Minibinder design against the methionine–tRNA ligase tRNA-binding domain

The target is the tRNA-binding domain of methionine–tRNA ligase from Chromobacterium violaceum.

Target sequence: DFAKVDLRVGKVLECNFVEGSDKLLQFKVDLGFETRNIFSGIRKAYQEPEKLVGRHVIVVANLAERKMRFGVSQGMIVCASGVDDSEGLFLLDVDAGVKPGMRVG

Starting binder sequence: SEEERRRLVAEVLRLLKALEDKLSPEAREELREIKRRAEEGEDAREALLDALMFVMEYVDPQYVTPELKRAFFDAADAMGDPLEIKLYMYFILQ

The two are predicted to dock like this:
Amino acid sequence: DFAKVDLRVGKVLECNFVEGSDKLLQFKVDLGFETRNIFSGIRKAYQEPEKLVGRHVIVVANLAERKMRFGVSQGMIVCASGVDDSEGLFLLDVDAGVKPGMRVG
Amino acid sequence: SEEERRRLVAEVLRLLKALEDKLSPEAREELREIKRRAEEGEDAREALLDALMFVMEYVDPQYVTPELKRAFFDAADAMGDPLEIKLYMYFILQ
């Protein structure tokens, strides 16, 4: 039931490697109404996390928090992927006029 | 039923255990903890989410076989409100 999914534009405030994990990046994301900590498994696709600061991302904002070994994850960042795992993972881009917290859909 | 949900989660955990020789010592320890909590009566939905986070954190995509994916989807379908779980599966088990 896709109508229950809350997709929001977020702005990346911080992005760092996660020590002890070769798969995770840690994002601090501004959703306008709050800042969220989100872990995402895209480290192999984005090995220069400092370059992601300031860009926009699409966040699934109505997921329950998940307590992980590395901290609490407060959402999920949406990526595009190929039909198989050979085509990589890509963050989604948005028009320059967006603001943090805008709804997608 | 909760019994059916637990059985389906146990199958997921069995398949993850079968990957043990492909996992780091740290991943093996975490999998033991996930299995322990499930055996001690952790809610089946929470155990399934634990398994999904485990795959995201520790499992190389090449080992996410069609059989493992099927087991995850069968377990998710048995949950009372599968939407959140299916979103995680969509983004983790691609």
């Amino acid at each position: 039931d896709f109508a229950k999914v809350d997709l929001r534009v977020g702005k990346v405030l911080e992005c760092n490697f996660v020590e002890g994990s070769d798969k995770l990046l840690q994002f601090k994301v501004d959703l306008g109404f709050e800042t969220r900590n989100i872990f995402s498994g895209i480290r192999k696709a984005y090995q220069e996390p400092e370059k992601l600061v300031g860009r926009h991302v699409i966040v699934v904002a109505n997921l329950a928090e998940r307590k992980m070994r590395f901290g609490v994850s407060q959402g999920m960042i949406v990526c595009a992927s190929g039909v198989d795992d050979s085509e990589g993972l890509f963050l989604l881009d948005v028009d320059a006029g967006v603001k943090p917290g805008m709804r997608v859909g | 039923s909760e019994e059916e949900r637990r059985r389906l989660v146990a199958e997921v955990l069995r398949l993850l255990k079968a990957l043990e020789d492909k996992l780091s010592p740290e991943a093996r320890e975490e999998l033991r903890e996930i299995k322990r909590r499930a055996e001690e009566g952790e809610d089946a939905r929470e155990a399934l989410l634990d398994a999904l986070m485990f795959v995201m954190e520790y499992v190389d995509p090449q080992y996410v076989t069609p059989e493992l994916k099927r087991a995850f989807f069968d377990a998710a379908d048995a949950m009372g409100d599968p939407l959140e779980i299916k979103l995680y599966m969509y983004f983790i088990l691609q």

All structures and effects on binding are computed with a model, not measured.

Glu57Lys/Tyr58Phe/Asp60Asn, set against the starting binder as parent, is a predicted regression. In the parent's third helix, Glu57 forms a salt bridge with target Arg69 and lies against target Phe70, while Tyr58 hydrogen-bonds to the same arginine. Asp60, in the following loop, only grazes the target. The mutant cannot be placed reliably, plausibly because a positive lysine now faces Arg69.

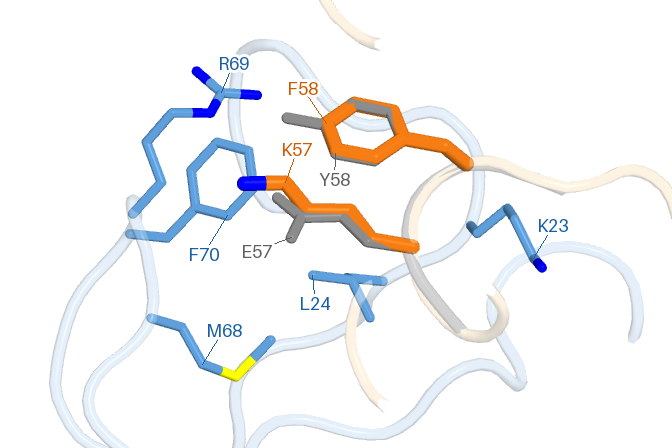
Glu57Lys and Tyr58Phe on the parent's pose near target Met68, Arg69 and Phe70, with old side chains gray, new ones orange and target residues blue. Only one of the repeated predictions is pictured each time, with dashes for its possible hydrogen bonds; the text goes by what most predictions agree on, which may be fewer bonds.

Glu46Ile/Asp50His versus the parent gives the predicted advantage to the parent. Both original residues sit in helix 3 and form salt bridges with target Arg66. Neither replacement is negatively charged, which probably explains why the model finds no dependable binding mode.

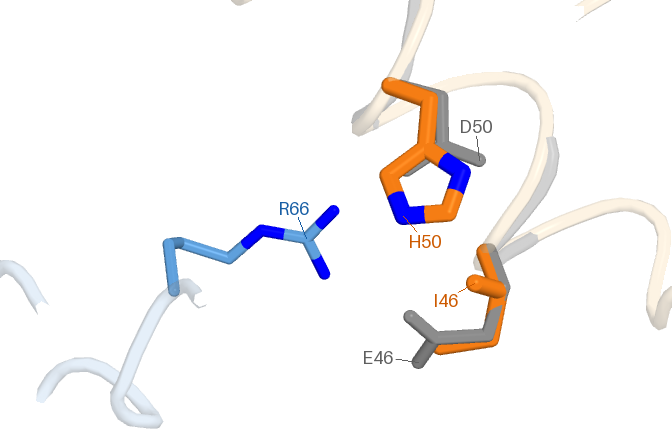
Glu46Ile and Asp50His on the parent's pose, with target Arg66.

For Glu26Ala/Glu57Asp/Tyr58Gln, the computed verdict is an impaired binder. All three positions engage target Arg69 in the parent, Glu26 through a salt bridge from helix 2. The mutant removes that charge, shortens the side chain at 57 and gives up the ring at 58. Its placement is uncertain, and the cost cannot be divided among the substitutions.

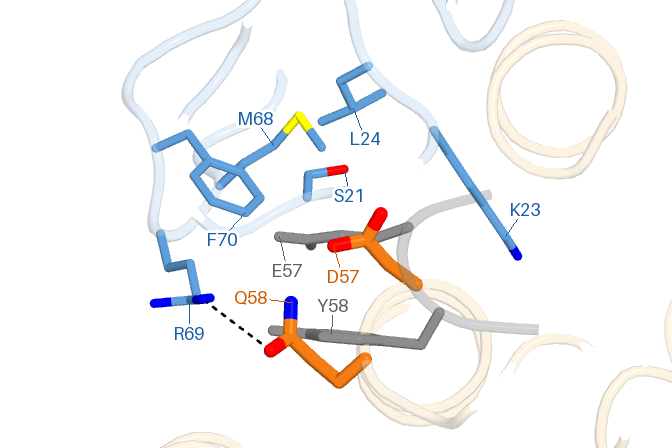
Glu57Asp and Tyr58Gln with target Lys23, Met68, Arg69 and Phe70.

Asp60His/Pro61Ala/Tyr88Val shows essentially no predicted change from the parent. In helix 5, Tyr88 rests on target Leu63 and Met76, whereas the smaller valine finds no lasting partner. The binder shifts and its Leu83 leaves target Asp1. In the loop, Ala61 gains contact with target Lys23 and His60 remains peripheral. The new contact may offset the losses, but the parent is kept.

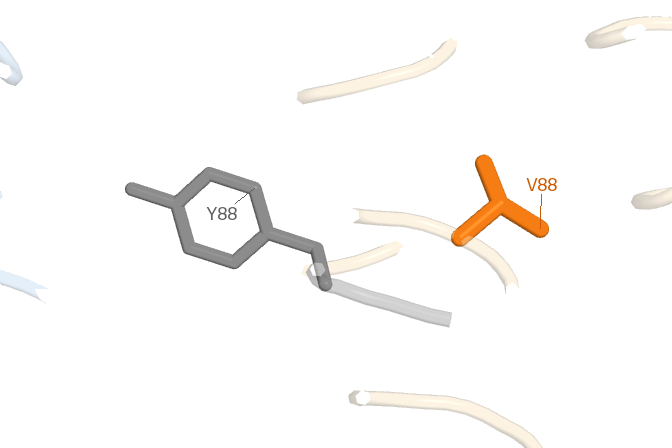
Tyr88Val, with the old binder laid onto the new pose and no target residue close enough to draw.

Met89Ala versus the parent gives the predicted advantage to the mutant, which becomes the new parent. Neither side chain at this helix 5 position holds a steady contact with the target. Elsewhere, binder Gln94 gains contact with target Leu89, while binder Leu83 loses target Asp1 and Val5. The smaller residue may let the helix settle differently, though the contacts offer no clear explanation.

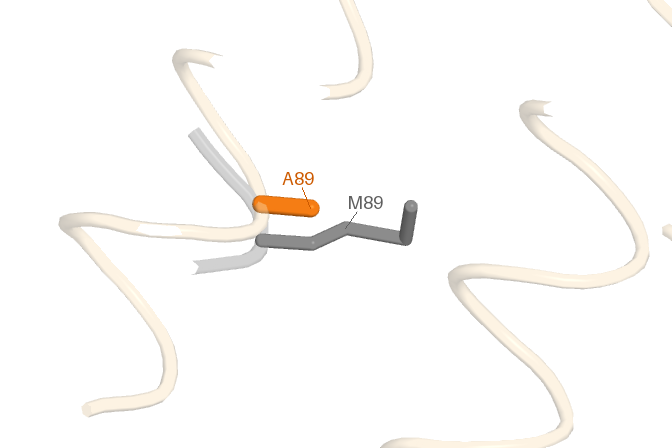
Met89Ala, with no target residue close enough to draw.

For Glu84Asp/Leu87Ser/Tyr88Met, the computed verdict is a severely impaired binder. In the parent, all three helix 5 residues touch target Leu63, and Glu84 and Tyr88 hydrogen-bond to the backbone of target Ala64. Leu87 also meets target Val5, and Tyr88 reaches Arg66 and Met76. A shorter acid, a small polar serine and a methionine with no hydroxyl probably cannot maintain this arrangement, and no reliable complex emerges.

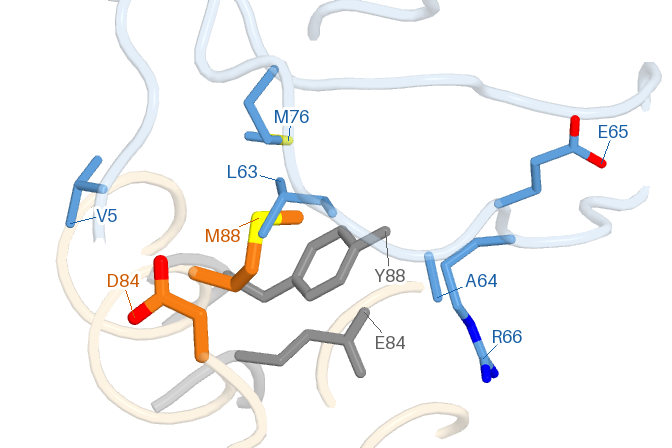
Glu84Asp and Tyr88Met on the parent's pose, with target Leu63, Ala64, Arg66 and Met76.

Leu49Tyr/Val55Thr/Lys69Glu is a predicted regression from the parent. In helix 3, Leu49 lies against target Arg66 and the backbone of Val55 hydrogen-bonds to target Lys23. Binder Lys69, in helix 4, only brushes target Asp85. Tyrosine may crowd the arginine, or the new glutamate may repel the aspartate, but the mutant's position is too uncertain to tell.

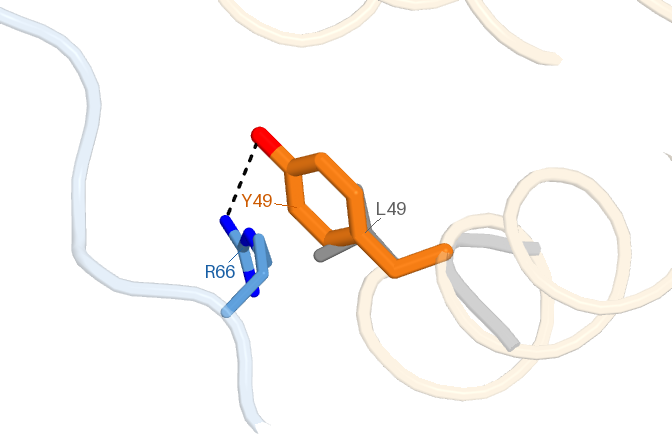
Leu49Tyr with target Arg66.

Glu46Arg/Leu83Lys/Glu84Phe versus the parent gives a large predicted advantage to the parent. Arginine replaces an acid paired with target Arg66, and lysine replaces a leucine resting on target Lys4, so both face like charges. Phenylalanine also lacks a polar group to take over Glu84's hydrogen bond with target Ala64. Any of these could explain why the model cannot settle on a complex.

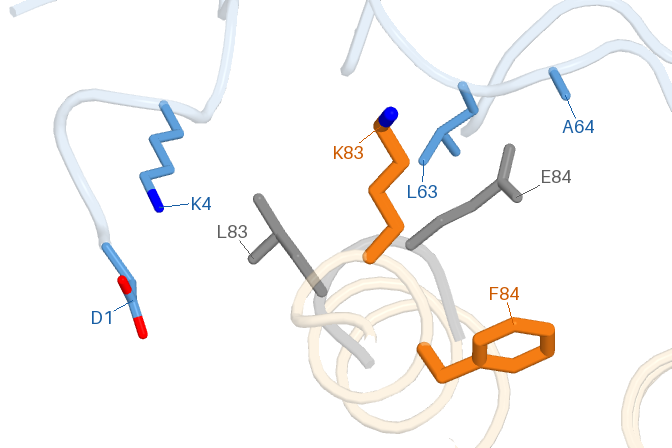
Leu83Lys and Glu84Phe on the parent's pose, with target Asp1, Lys4, Leu63 and Ala64.

For Glu26Asp/Glu30Asp, the computed verdict is an improved binder, and both substitutions are carried forward. In the current parent, neither helix 2 glutamate holds a lasting contact. Both aspartates meet target Arg69, and Asp30 forms a salt bridge with it. Binder Tyr58 loses its packing against that arginine, while Leu83 regains target Val5. The shorter, less flexible acids may present their charge in a better position.

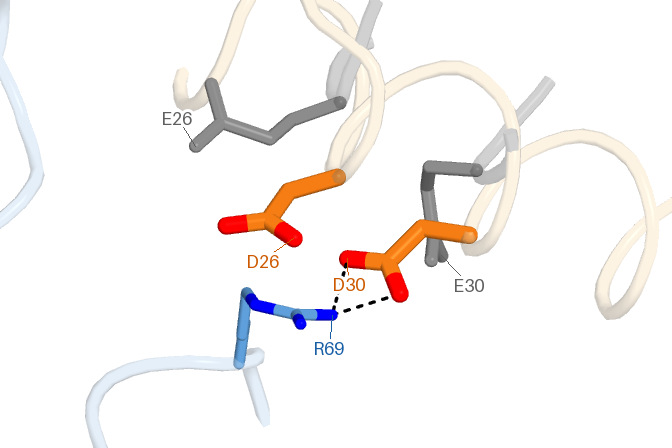
Glu26Asp and Glu30Asp with target Arg69.

Leu83Tyr/Glu84Gln/Phe91Glu is a large predicted regression from the parent. Along helix 5, Leu83 contacts target Lys4 and Val5, Glu84 contacts Leu63 and Ala64, and Phe91 covers Met76 and Val78. The mutant has no trustworthy placement. A charge on the hydrophobic patch under position 91 is a likely cost, although the bulkier residue at 83 and the neutral one at 84 may contribute.

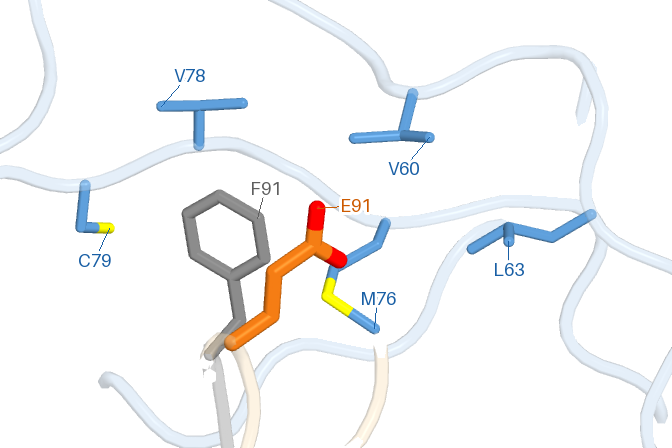
Phe91Glu on the parent's pose, with target Val60, Leu63, Met76 and Val78.

Asp30Glu/Met53Thr/Met56Ala versus the parent gives the predicted advantage to the parent. Restoring glutamate at 30 loses the salt bridge to target Arg69, and binder Asp26 also lets go, though Tyr58 returns to it. In helix 3, Thr53 keeps contact with target Met68 and trades packing against Arg66 for a hydrogen bond, while Leu49 leaves that arginine. Ala56 only skims target Lys23 and Met68, which Met56 engages. The new hydrogen bond apparently does not repay these losses.

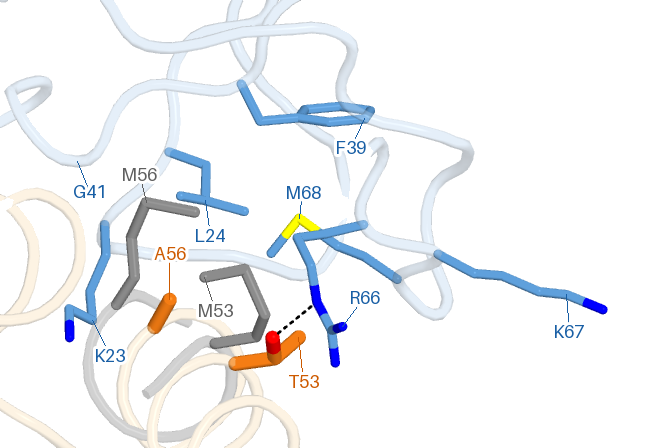
Met56Ala and Met53Thr with target Lys23, Leu24, Arg66 and Met68.

For Met53Gly/Leu83Ile/Glu84Gln, the computed verdict is a severely impaired binder. Glycine removes the side chain that lies against target Arg66 and Met68, and it may loosen helix 3. Isoleucine changes the shape offered to target Lys4 and Val5, and glutamine alters the group bonded to target Ala64. Two separate parts of the interface are disturbed, and the model cannot position the mutant with confidence.

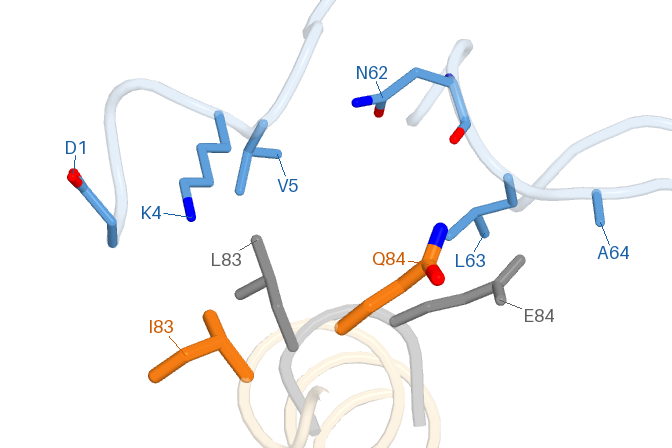
Glu84Gln and Leu83Ile on the parent's pose, with target Lys4, Val5, Leu63 and Ala64.

Asp26Glu/Met56Leu/Phe91Ser is a predicted regression from the parent. Glu26 makes a salt bridge with target Arg69, Leu56 keeps the methionine's contacts and adds target Leu24, and binder Glu57 gains target Phe70. However, Ser91 retains only target Met76 and loses Val78, while binder Tyr88 loses Met76 and its hydrogen bond to Ala64. The weakened helix 5 contacts may outweigh the gains.

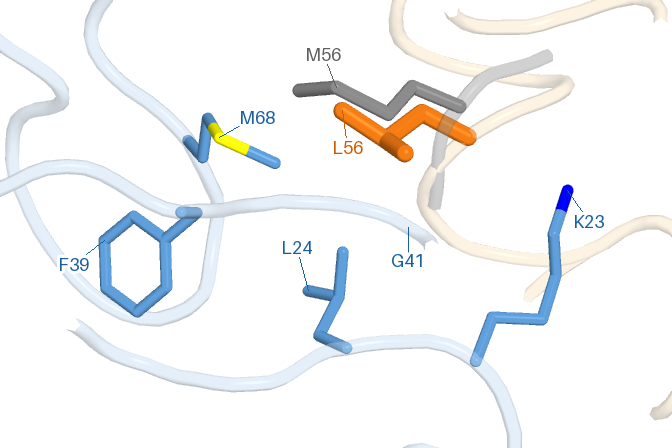
Met56Leu with target Lys23, Leu24, Phe39 and Met68.

Glu46Pro versus the parent gives the predicted advantage to the parent. The glutamate's salt bridge to target Arg66 is reduced to a glancing contact. Proline could also strain helix 3, but isoleucine and arginine here appear in poorer mutants too, making the missing negative charge the simplest shared explanation.

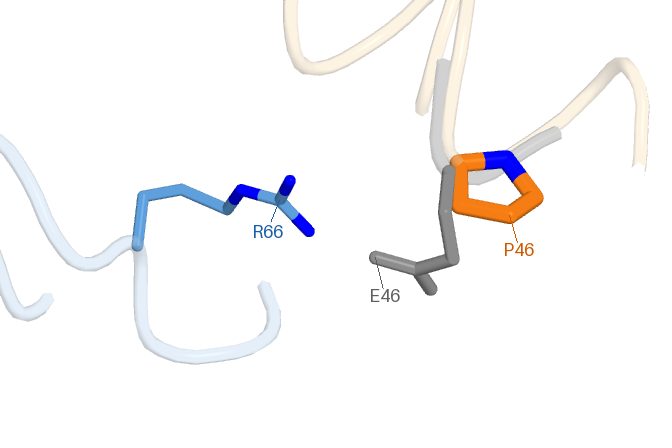
Glu46Pro with target Arg66.

For Glu29Arg/Met56Thr/Tyr88His, the computed verdict is a severely impaired binder. Glu29, in helix 2, sits at the edge of target Arg69, where another arginine may be repelled. Threonine is shorter and more polar than the methionine lying on target Met68. Histidine offers less reach than the tyrosine spanning target Leu63, Ala64, Arg66 and Met76. With no dependable complex to inspect, these remain candidate causes.

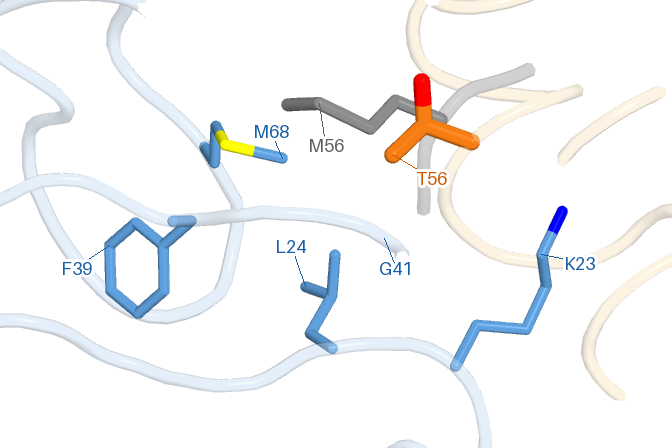
Met56Thr with target Lys23, Leu24, Phe39 and Met68.

Asp26Glu/Leu49Ile is a predicted regression from the parent. Position 26 still touches target Arg69, position 49 still touches target Arg66, and binder Glu57 gains contact with target Phe70. The contacts do not explain this result, although both mutants that restore Glu26 fare worse than their parent.

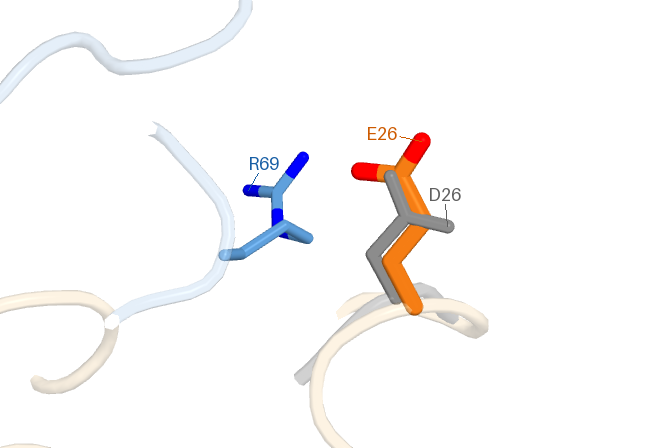
Asp26Glu with target Arg69.

Glu57Gln/Tyr58Phe/Phe73Tyr versus the parent gives the predicted advantage to the mutant, and all three substitutions are kept. Gln57 preserves the glutamate's contact with target Met68 and its hydrogen bond to the Arg69 backbone, and adds Phe70. Where Tyr58 only skirts the target, Phe58 lies against Arg69 and Phe70. Position 73, in helix 4, makes no steady contact either way. The gain probably reflects closer packing around this target loop, and it suggests that Tyr58Phe was not the liability when combined with Lys57 and Asn60.

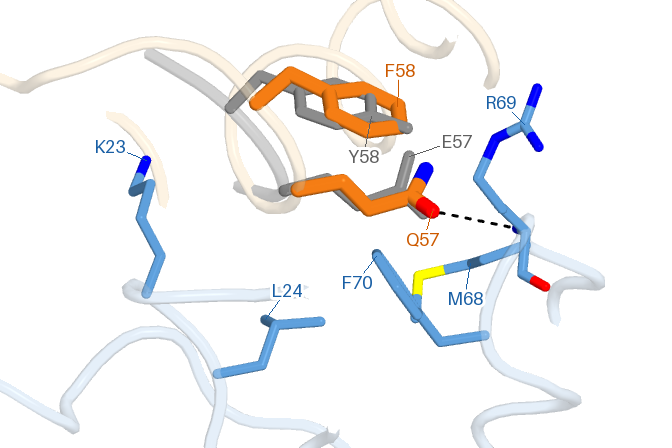
Glu57Gln and Tyr58Phe with target Met68, Arg69 and Phe70.

For Phe58Val, the computed verdict is a severely impaired binder. Valine loses the ring's contacts with target Arg69 and Phe70 and merely grazes Lys23. The effect spreads: binder Asp60 loses a salt bridge to target Lys44, and Glu84 and Tyr88 lose their hydrogen bonds to target Ala64. New contacts from Leu83 to target Asp1 and from Tyr88 to target Val60 do not compensate. As this is a single substitution, it suggests that the ring helps seat the whole binder.

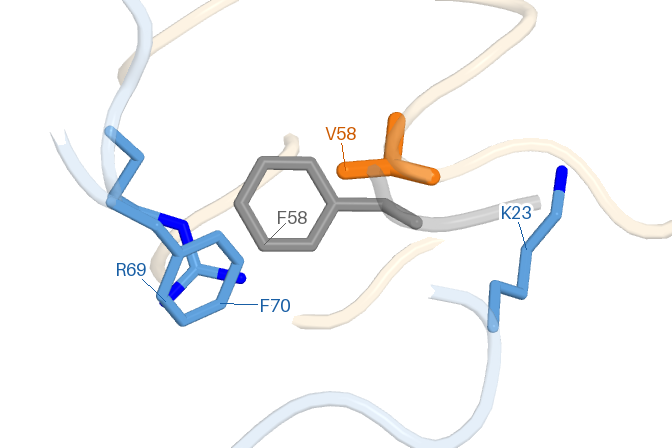
Phe58Val with target Lys23, Arg69 and Phe70.

Ala18Gly/Ile85Ala/Tyr90Arg is a large predicted improvement on the parent and is carried forward. Position 18 lies in helix 1 and the other two in helix 5, and none has a steady target contact before or after. The only new contact is between binder Met56 and target Phe39. A subtle repacking of the helices is possible, but the contacts do not account for a gain this large.

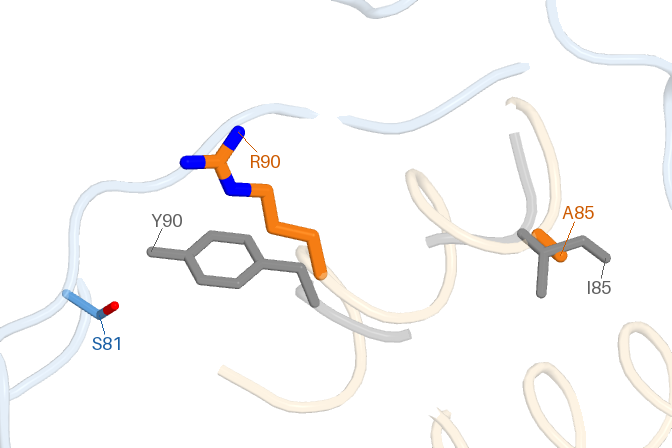
Tyr90Arg and Ile85Ala with target Ser81.

This mutant is the best design overall, with a confidently modelled interface and far better predicted binding than the start. It carries Ala18Gly/Glu26Asp/Glu30Asp/Glu57Gln/Tyr58Phe/Phe73Tyr/Ile85Ala/Met89Ala/Tyr90Arg.

Final binder sequence: SEEERRRLVAEVLRLLKGLEDKLSPDAREDLREIKRRAEEGEDAREALLDALMFVMQFVDPQYVTPELKRAFYDAADAMGDPLEAKLYARFILQ

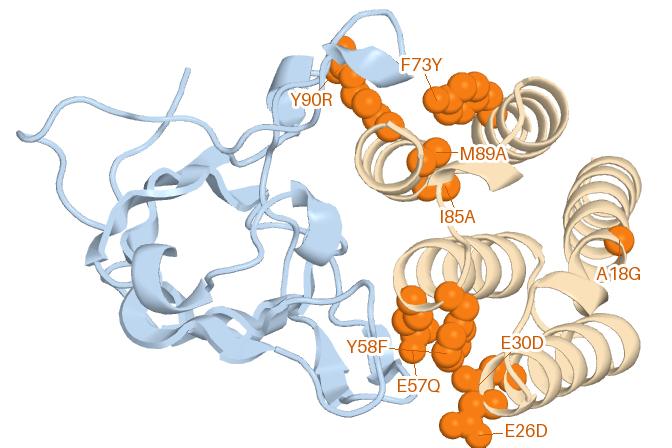
The final complex, with the target pale blue, the binder pale orange and side chains that differ from the start as orange spheres.

The predictions favor a binder that surrounds two target arginines with acids and nonpolar packing. Target Arg66 pairs with binder Glu46 and Asp50, flanked by Leu49 and Met53. Target Arg69 pairs with binder Asp26, Glu29 and Asp30, with the shorter acid favored at 26 and 30. Beside it, the model prefers neutral Gln57 and aromatic Phe58 against target Phe70. A long hydrophobic residue at 56 covers target Leu24, Phe39 and Met68, while the nearby binder backbone hydrogen-bonds to target Lys23.

On helix 5, the predictions favor hydrophobic Leu83, Leu87, Phe91 and Ile92 over the patch formed by target Val5, Leu63, Met76 and Val78, with Glu84 and Tyr88 bonded to the Ala64 backbone and Gln94 bonded to Cys79 and Ser81. Every mutant that replaces Glu84 is predicted to be far worse, though each has other substitutions, while Tyr88 can be lost in one shifted pose at no net cost. Positions without direct contacts also matter, as Met89Ala shows and the combined substitutions at 18, 85 and 90 reinforce.

The predictions argue against positive charges facing the target's arginines, small residues at 56 and polar ones at 91, all of which are judged only in combination. Single substitutions give the firmest computed evidence, and they favor keeping the acid at 46 and, above all, the ring at 58.